# Fitting a nanobody to the charged loops of an archaeal RidA protein

How does a binder grip a surface made mostly of loops, with positive and negative charges scattered among greasy patches? That is the problem posed by this site on a RidA family protein from a Candidatus Bathyarchaeota archaeon. Burying a charge is costly without a partner, and loops expose backbone groups that need hydrogen bonds too.

Our binder is a 116-residue nanobody, numbered sequentially rather than by an antibody scheme. All structures and changes in binding described here are predictions, not measurements.

The target: MMKEAILSKKFPKSDLPFSHGFKAGNFVFTSGQVGRNPETGELAEGIEEQTKQTLKNIEIILEEAGCSKSDIIKVTVFLPDIRDYNDMNKVYGNFFNKPHPARSCVEAKLANQKYKVEIEAIAYKNS

The starting nanobody: EVQLQASGGGLVQAGGSLRLSCAASRSYLSFVITGWYRQAPGKQRELVASINIYGKTKYPDSVKGRFAISRDNAENTVYLQMNSLKPEDTAVYYCNTEEFYARDFWGQGTQVTVSS

The predicted pose of the binder on its target:
Amino acid sequence: MMKEAILSKKFPKSDLPFSHGFKAGNFVFTSGQVGRNPETGELAEGIEEQTKQTLKNIEIILEEAGCSKSDIIKVTVFLPDIRDYNDMNKVYGNFFNKPHPARSCVEAKLANQKYKVEIEAIAYKNS
Amino acid sequence: EVQLQASGGGLVQAGGSLRLSCAASRSYLSFVITGWYRQAPGKQRELVASINIYGKTKYPDSVKGRFAISRDNAENTVYLQMNSLKPEDTAVYYCNTEEFYARDFWGQGTQVTVSS
């Protein structure tokens, strides 16, 4: 089974020890994404705008691997404050068409206190 | 691990200028957003300038036209040129870096005092 790191030039260069995503056979895995604009590095304000940007960043990574959001089968959502669940869900629900991916949503502290959401995704695509 | 060293503060008369420096301990600044923040006693820390990874700058209205941030990647240093200084600019000035996915780093502060 061929494995291939996904490194997108649409994101800033980094010496951090992870790839934007990884492809293994028909599966594509993204790293956890946050609500920063990849063109400026700036963090969006508030849970709704951070969720929107986070999902857009996942889409950029998947497109680098030849996938689209319709190929997503599993999503994990991390919220530092579970009270943001409904506001996150509003944006999340507008992003996906039915049928929706499988999902976990949990409360967890994130790598930066300014992040209000982090999302990772698994995609599957028969060539 | 990166370390940030801010310097260049001091006492200056109103209308004067100062240039602050923020030196990084390794080649790093082209991968991060770098910002200058200030904090006066009893006040919240506020952003006064930022420069993104592509060199685009942002300033709040309170300093726009008077302050200029720049980056020298060869010297591993970000600068803040502060002109037309006012007593209201008196504060401890801090530099920071923001990585896309993870941690921020903060320098030690440097005092700027603007006398009337």

The binder's CDR3 loop sets F100 and Y101 against the target's aromatic and proline residues, while its E98 and D104 pair with positive charges. CDR1 and CDR2 reach target residues 12 to 15 and 39 to 42. Each mutant is built on the running best and compared with it, beginning with this design.

## I to D at position 33, E to Y at 98, F to W at 100

Q: What happens with a new acid in CDR1 and two new aromatics in CDR3?

A: Predicted affinity decreases, and the mutant is dropped. Binder I33 originally rests on target G41 and E42, E98 forms salt bridges with target R36 and K114, and F100 nestles among target F11, P12 and R36 to P38. The mutant cannot be placed reliably. Charge repulsion, lost salt bridges and crowding are all plausible causes.

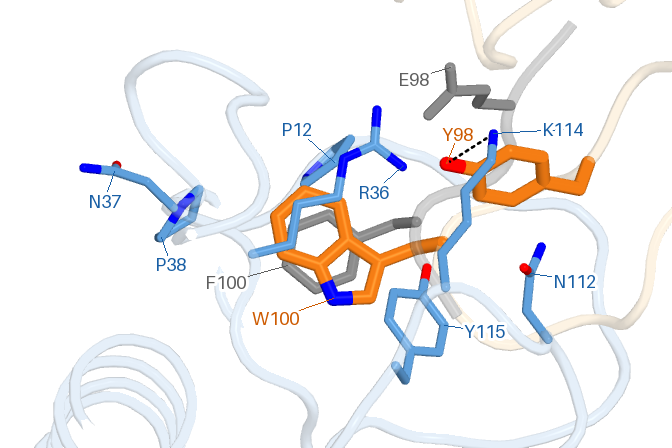
F to W at 100 and E to Y at 98 near target P12, R36, P38 and K114, with old side chains gray, new ones orange and target residues blue. The close-ups each come from a single predicted structure, whose polar contacts are dashed; some don't hold up in repeat predictions, and the text doesn't count them.

## F to M at position 100

Q: Can methionine stand in for this ring?

A: The substitution is predicted to be harmful, so F100 stays. Methionine is hydrophobic but more flexible, and may fill the space by target F11 and P12 less well in this design. With its binding geometry uncertain, that remains a guess.

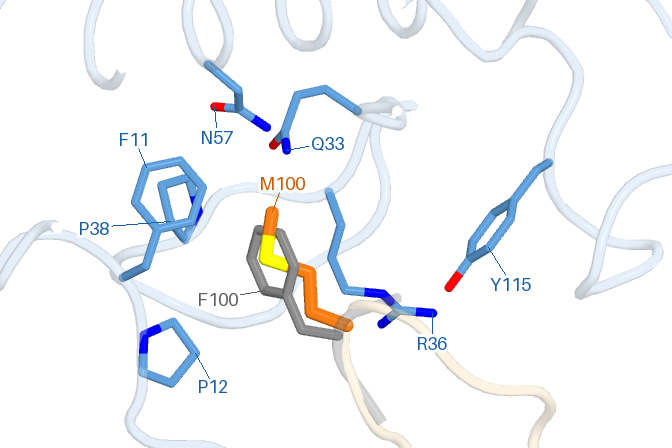
F to M at 100, with target F11, P12, R36 and P38.

## K to R at position 58, E to W at 99, D to E at 104

Q: How do two charge-preserving swaps and a tryptophan fare?

A: Predicted binding is much weaker, and none is kept. In the running best, binder K58 pairs with target E42, E99 lies against target L16 near D15, and D104 engages target N112 and K114. No dependable arrangement emerges for the mutant. Preserving charge need not preserve geometry, though the bulky tryptophan could equally be responsible.

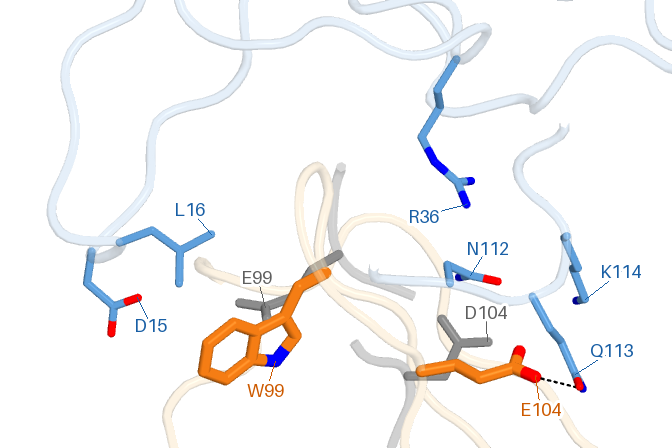
E to W at 99 and D to E at 104, with target D15, L16, N112 and K114.

## D to G at position 104

Q: What if this side chain is removed altogether?

A: The modelled interaction gets weaker, and D104 is retained. The mutant's placement is unclear, but glycine has no carboxylate to hydrogen-bond with target N112 or pair with target K114. Those bonds probably help secure this end of CDR3.

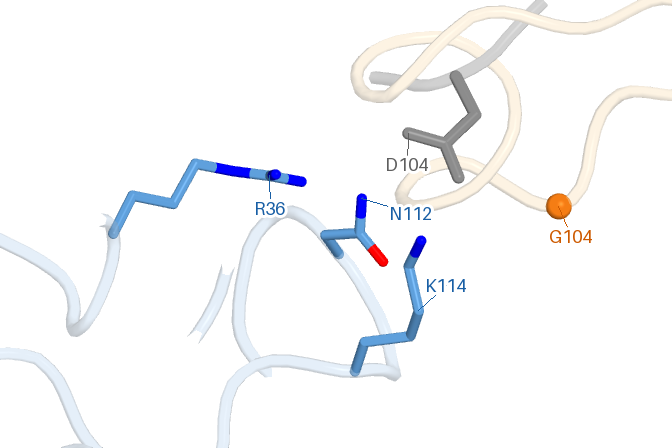
D to G at 104, laid onto the earlier design's pose, with target R36, N112 and K114.

## Y to F at position 101, D to T at 104

Q: What comes of removing a hydroxyl here and a charge there?

A: Predicted affinity decreases sharply, so both are discarded. Binder Y101 normally sits against target F18 and Q33, hydrogen-bonding to the latter. Phenylalanine lacks its hydroxyl, and threonine cannot reproduce D104's salt bridge to target K114. Either loss could matter, and no trustworthy complex is available to separate them.

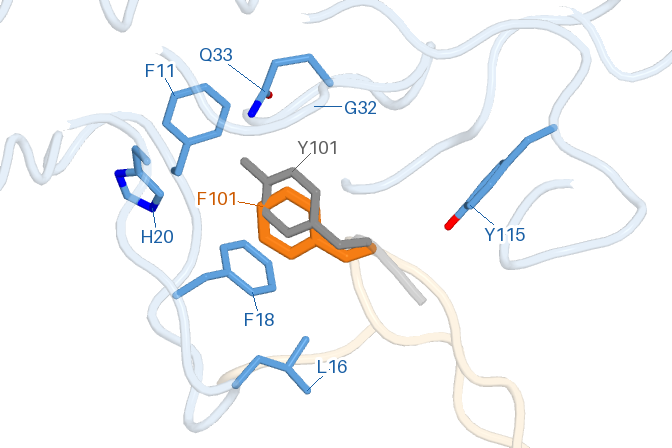
Y to F at 101, with target L16, F18 and Q33.

## F to Y at position 31, I to Y at 33, Y to T at 101

Q: How does the binder respond when CDR1 gains two tyrosines and CDR3 loses one?

A: Predicted binding is far weaker, and the running best stands. Binder F31 had leaned on target K13, and I33 on target G41 and E42. The new contacts are unresolved. Threonine is probably too short to replace Y101 against target F18, and a ring at 33 may fit poorly.

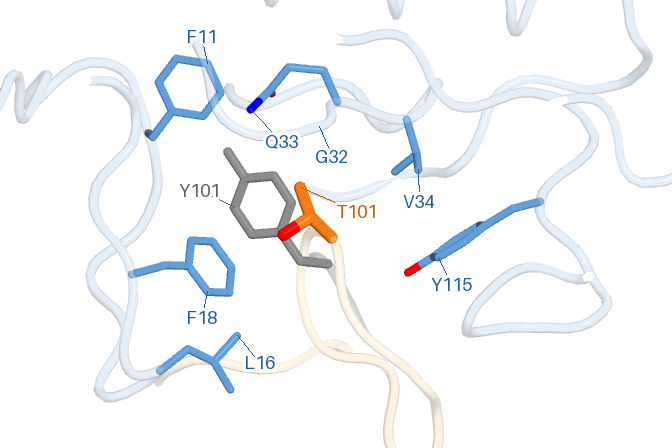
Y to T at 101, with target F18, Q33 and Y115.

## S to L at position 30, R to P at 103

Q: What about changing two residues that make no steady contact?

A: Predicted affinity increases, making this the running best. Binder L30 grazes target K13 and D15, while P103 brushes target A111 and N112. Nearby, binder V32 settles onto target P12 and G41. Contacts from binder F31, E99 and F100 to target K13, L16 and G41, respectively, disappear.

Such light new touches hardly explain the gain. Proline restricts the backbone and may steady CDR3, or leucine may reseat CDR1, but neither can be credited alone.

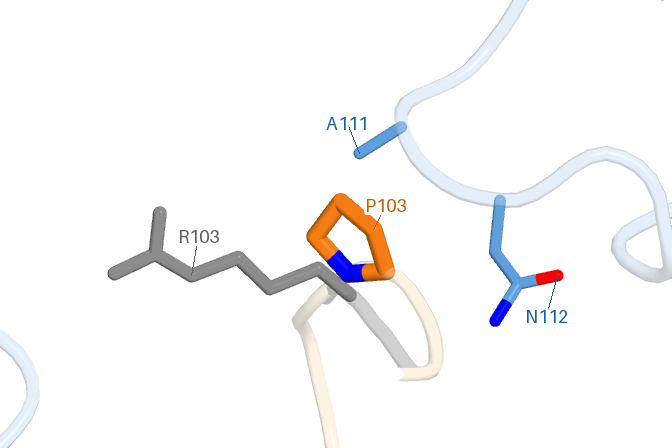
R to P at 103, with target A111 and N112.

## Y to K at position 54

Q: What does a positive charge do here in CDR2?

A: The modelled interaction gets stronger, and K54 is carried forward. The tyrosine was by now only skimming target E39, whereas lysine lies against it. Binder N52 also gains a hydrogen bond to target E42, and I53 meets target T40. Lysine plausibly suits this acidic loop, although no salt bridge to E39 appears.

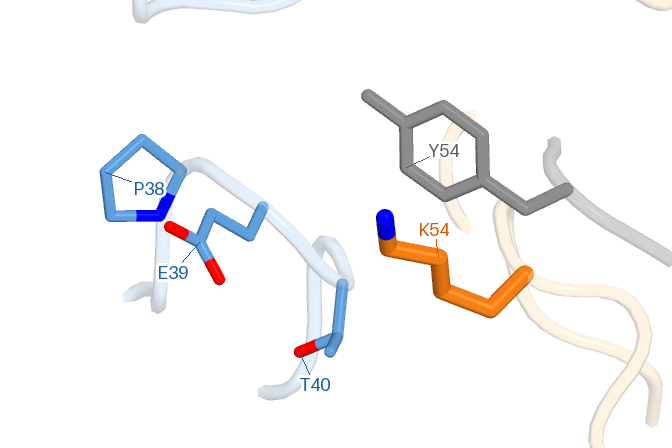
Y to K at 54, with target P38, E39 and T40.

## I to L at position 53

Q: Does moving a side-chain branch matter?

A: It is predicted to be harmless but no real help, so I53 stays. Leucine keeps the contacts with target P12 and T40, adds E39 and G41, and forms a backbone-to-backbone hydrogen bond with T40. More contacts do not automatically mean stronger predicted binding.

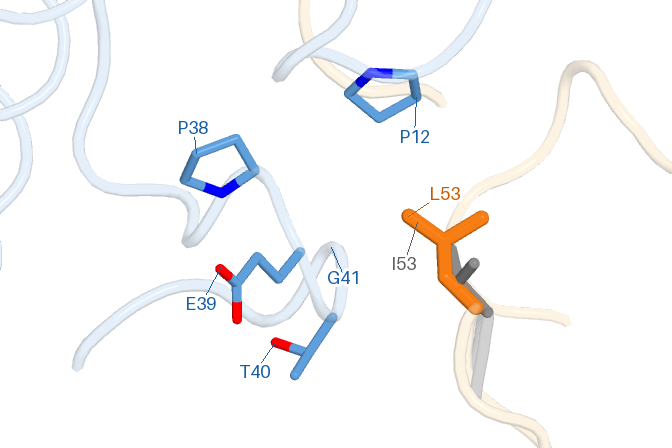
I to L at 53, with target P12, E39, T40 and G41.

## N to D at position 52, Y to L at 101

Q: What follows when an amide becomes an acid and a ring becomes a branched chain?

A: Predicted affinity decreases steeply, and the mutant is set aside. Its position on the target is uncertain. Aspartate would put a negative charge where binder N52 hydrogen-bonds to target E42, while leucine lacks the ring and hydroxyl that Y101 offers target F18 and Q33. Both are reasonable suspects.

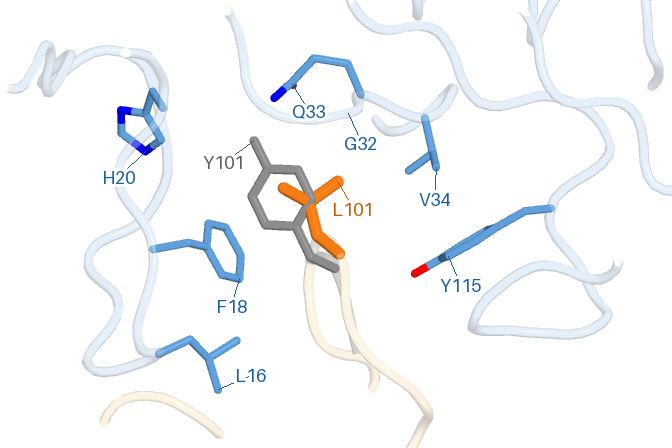
Y to L at 101, with target L16, F18 and Q33.

## I to L at position 53, E to R at 99, A to G at 102

Q: How does leucine at 53 do alongside a charge reversal and a glycine?

A: Together they are predicted to be helpful, and all three enter the running best. Binder E99 sat near the like-charged target D15. R99 instead forms a salt bridge with D15, lies against target L16 and makes a backbone hydrogen bond to target R36.

Binder G102 keeps alanine's backbone bond to target N112 and adds one to Y115, as binder F100 loses its own to Y115. L53 again bonds to the backbone of target T40. Binder L30, N52 and Y101 gain packing against target D15, E42 and L16, respectively. Since leucine alone made little difference, the CDR3 substitutions are the likelier contributors.

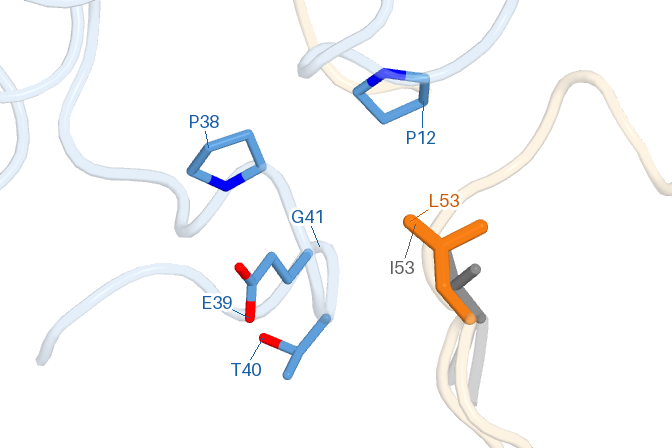
I to L at 53, with target P12, T40 and G41.

## F to M at position 100, revisited

Q: How does methionine fare in these new surroundings?

A: Predicted binding is about the same, and F100 remains. Binder M100 still contacts target F11, P12, R36 and P38 and keeps the backbone bond to R36. It loses target N37, and binder E98 stops packing against R36. The same substitution was predicted to be harmful earlier, so the intervening changes may have made the interface less dependent on this ring.

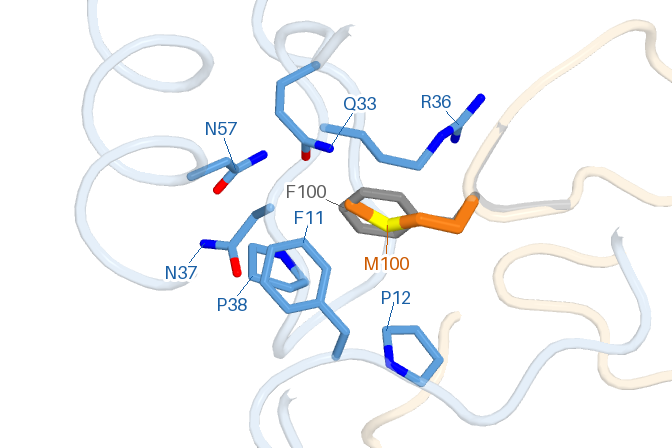
F to M at 100, with target F11, P12, R36, N37 and P38.

## Y to L at position 28, L to E at 29, I to V at 33

Q: What do these three CDR1 substitutions add up to?

A: Predicted affinity is essentially unchanged, and none is adopted. Binder position 28 makes no steady contact either way. E29 gains a salt bridge to target K13, while V33 only brushes target R36 and G41, giving up isoleucine's packing on G41 and E42. The effects may cancel, or each may be small.

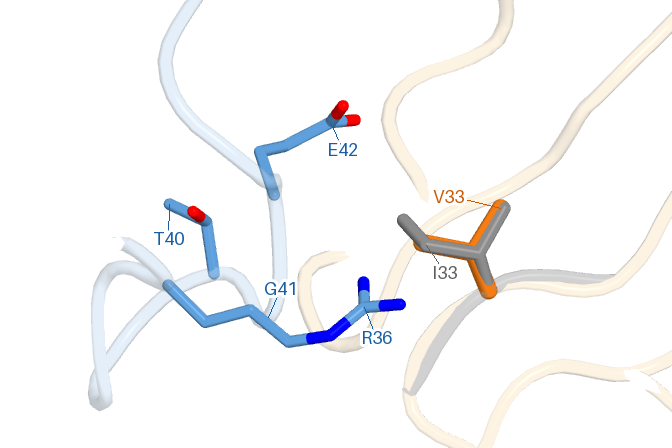
I to V at 33, with target R36, G41 and E42.

## R to Q at position 99

Q: What if this position carries no charge?

A: The modelled interaction holds about steady, and R99 is kept. Glutamine loses the salt bridge to target D15 and the contact with L16, but retains the backbone bond to target R36. The salt bridge therefore looks dispensable. Avoiding a negative charge here may matter more than supplying a positive one.

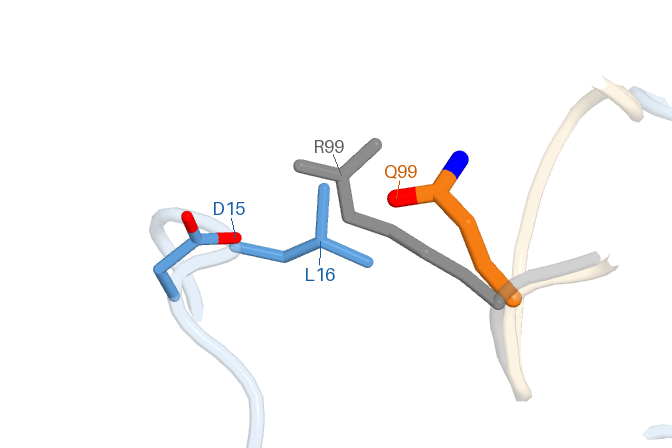
R to Q at 99, with target D15 and L16.

## I to F at position 33, P to L at 103

Q: What do larger hydrophobic side chains do at these positions?

A: Predicted binding is weaker, so neither is kept. Binder F33 has no steady target contact, forfeiting isoleucine's hold on G41 and E42. L103 grazes target A111 and N112 as proline did, but binder R99 loses its backbone bond to target R36. A poorly fitting ring, a looser CDR3 or both could account for this.

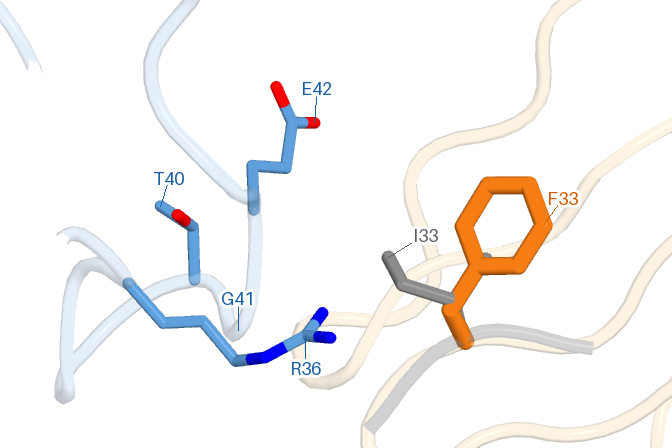
I to F at 33, with target R36, G41 and E42.

## What this target wants

The best design overall carries S to L at position 30, I to L at 53, Y to K at 54, E to R at 99, A to G at 102 and R to P at 103. Its predicted binding is far stronger than the starting design's, and its interface is modelled with confidence.

The final sequence: EVQLQASGGGLVQAGGSLRLSCAASRSYLLFVITGWYRQAPGKQRELVASINLKGKTKYPDSVKGRFAISRDNAENTVYLQMNSLKPEDTAVYYCNTERFYGPDFWGQGTQVTVSS

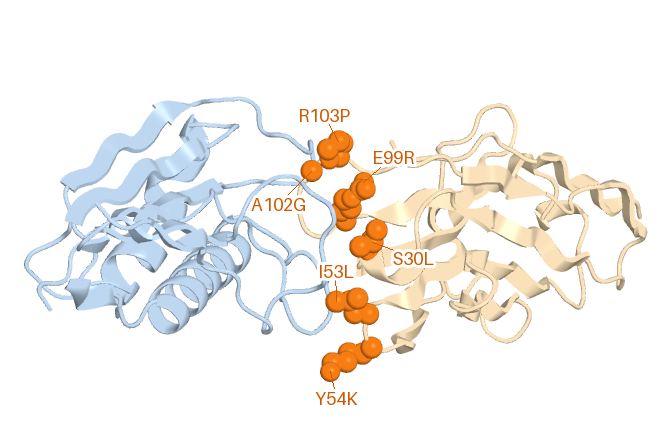
The final complex, with the target pale blue, the binder pale orange and side chains that differ from the start as orange spheres.

The predictions favor a CDR3 with a hydrophobic core and polar edges. Binder position 100 suits phenylalanine against target F11, P12 and P38, with methionine tolerated in the improved design. Y101 covers target L16 and F18 and hydrogen-bonds to Q33. Every mutant replacing it has much weaker predicted binding, though each also carries other substitutions.

Around that core, they favor binder acids at 98 and 104 facing the target's R36 and K114, arginine or glutamine at 99 near target D15, and glycine and proline at 102 and 103. Along target residues 39 to 42, the favored binder has N52, an aliphatic residue at 53, and lysines at 54 and 58. In CDR1, R26 pairs with target D15, while L30, V32 and I33 supply aliphatic packing.

The predictions argue most directly against stripping the side chain from binder D104. More tentatively, they discourage rings at 33 and acids at 33, 52 or 99, where the target already presents negative charges.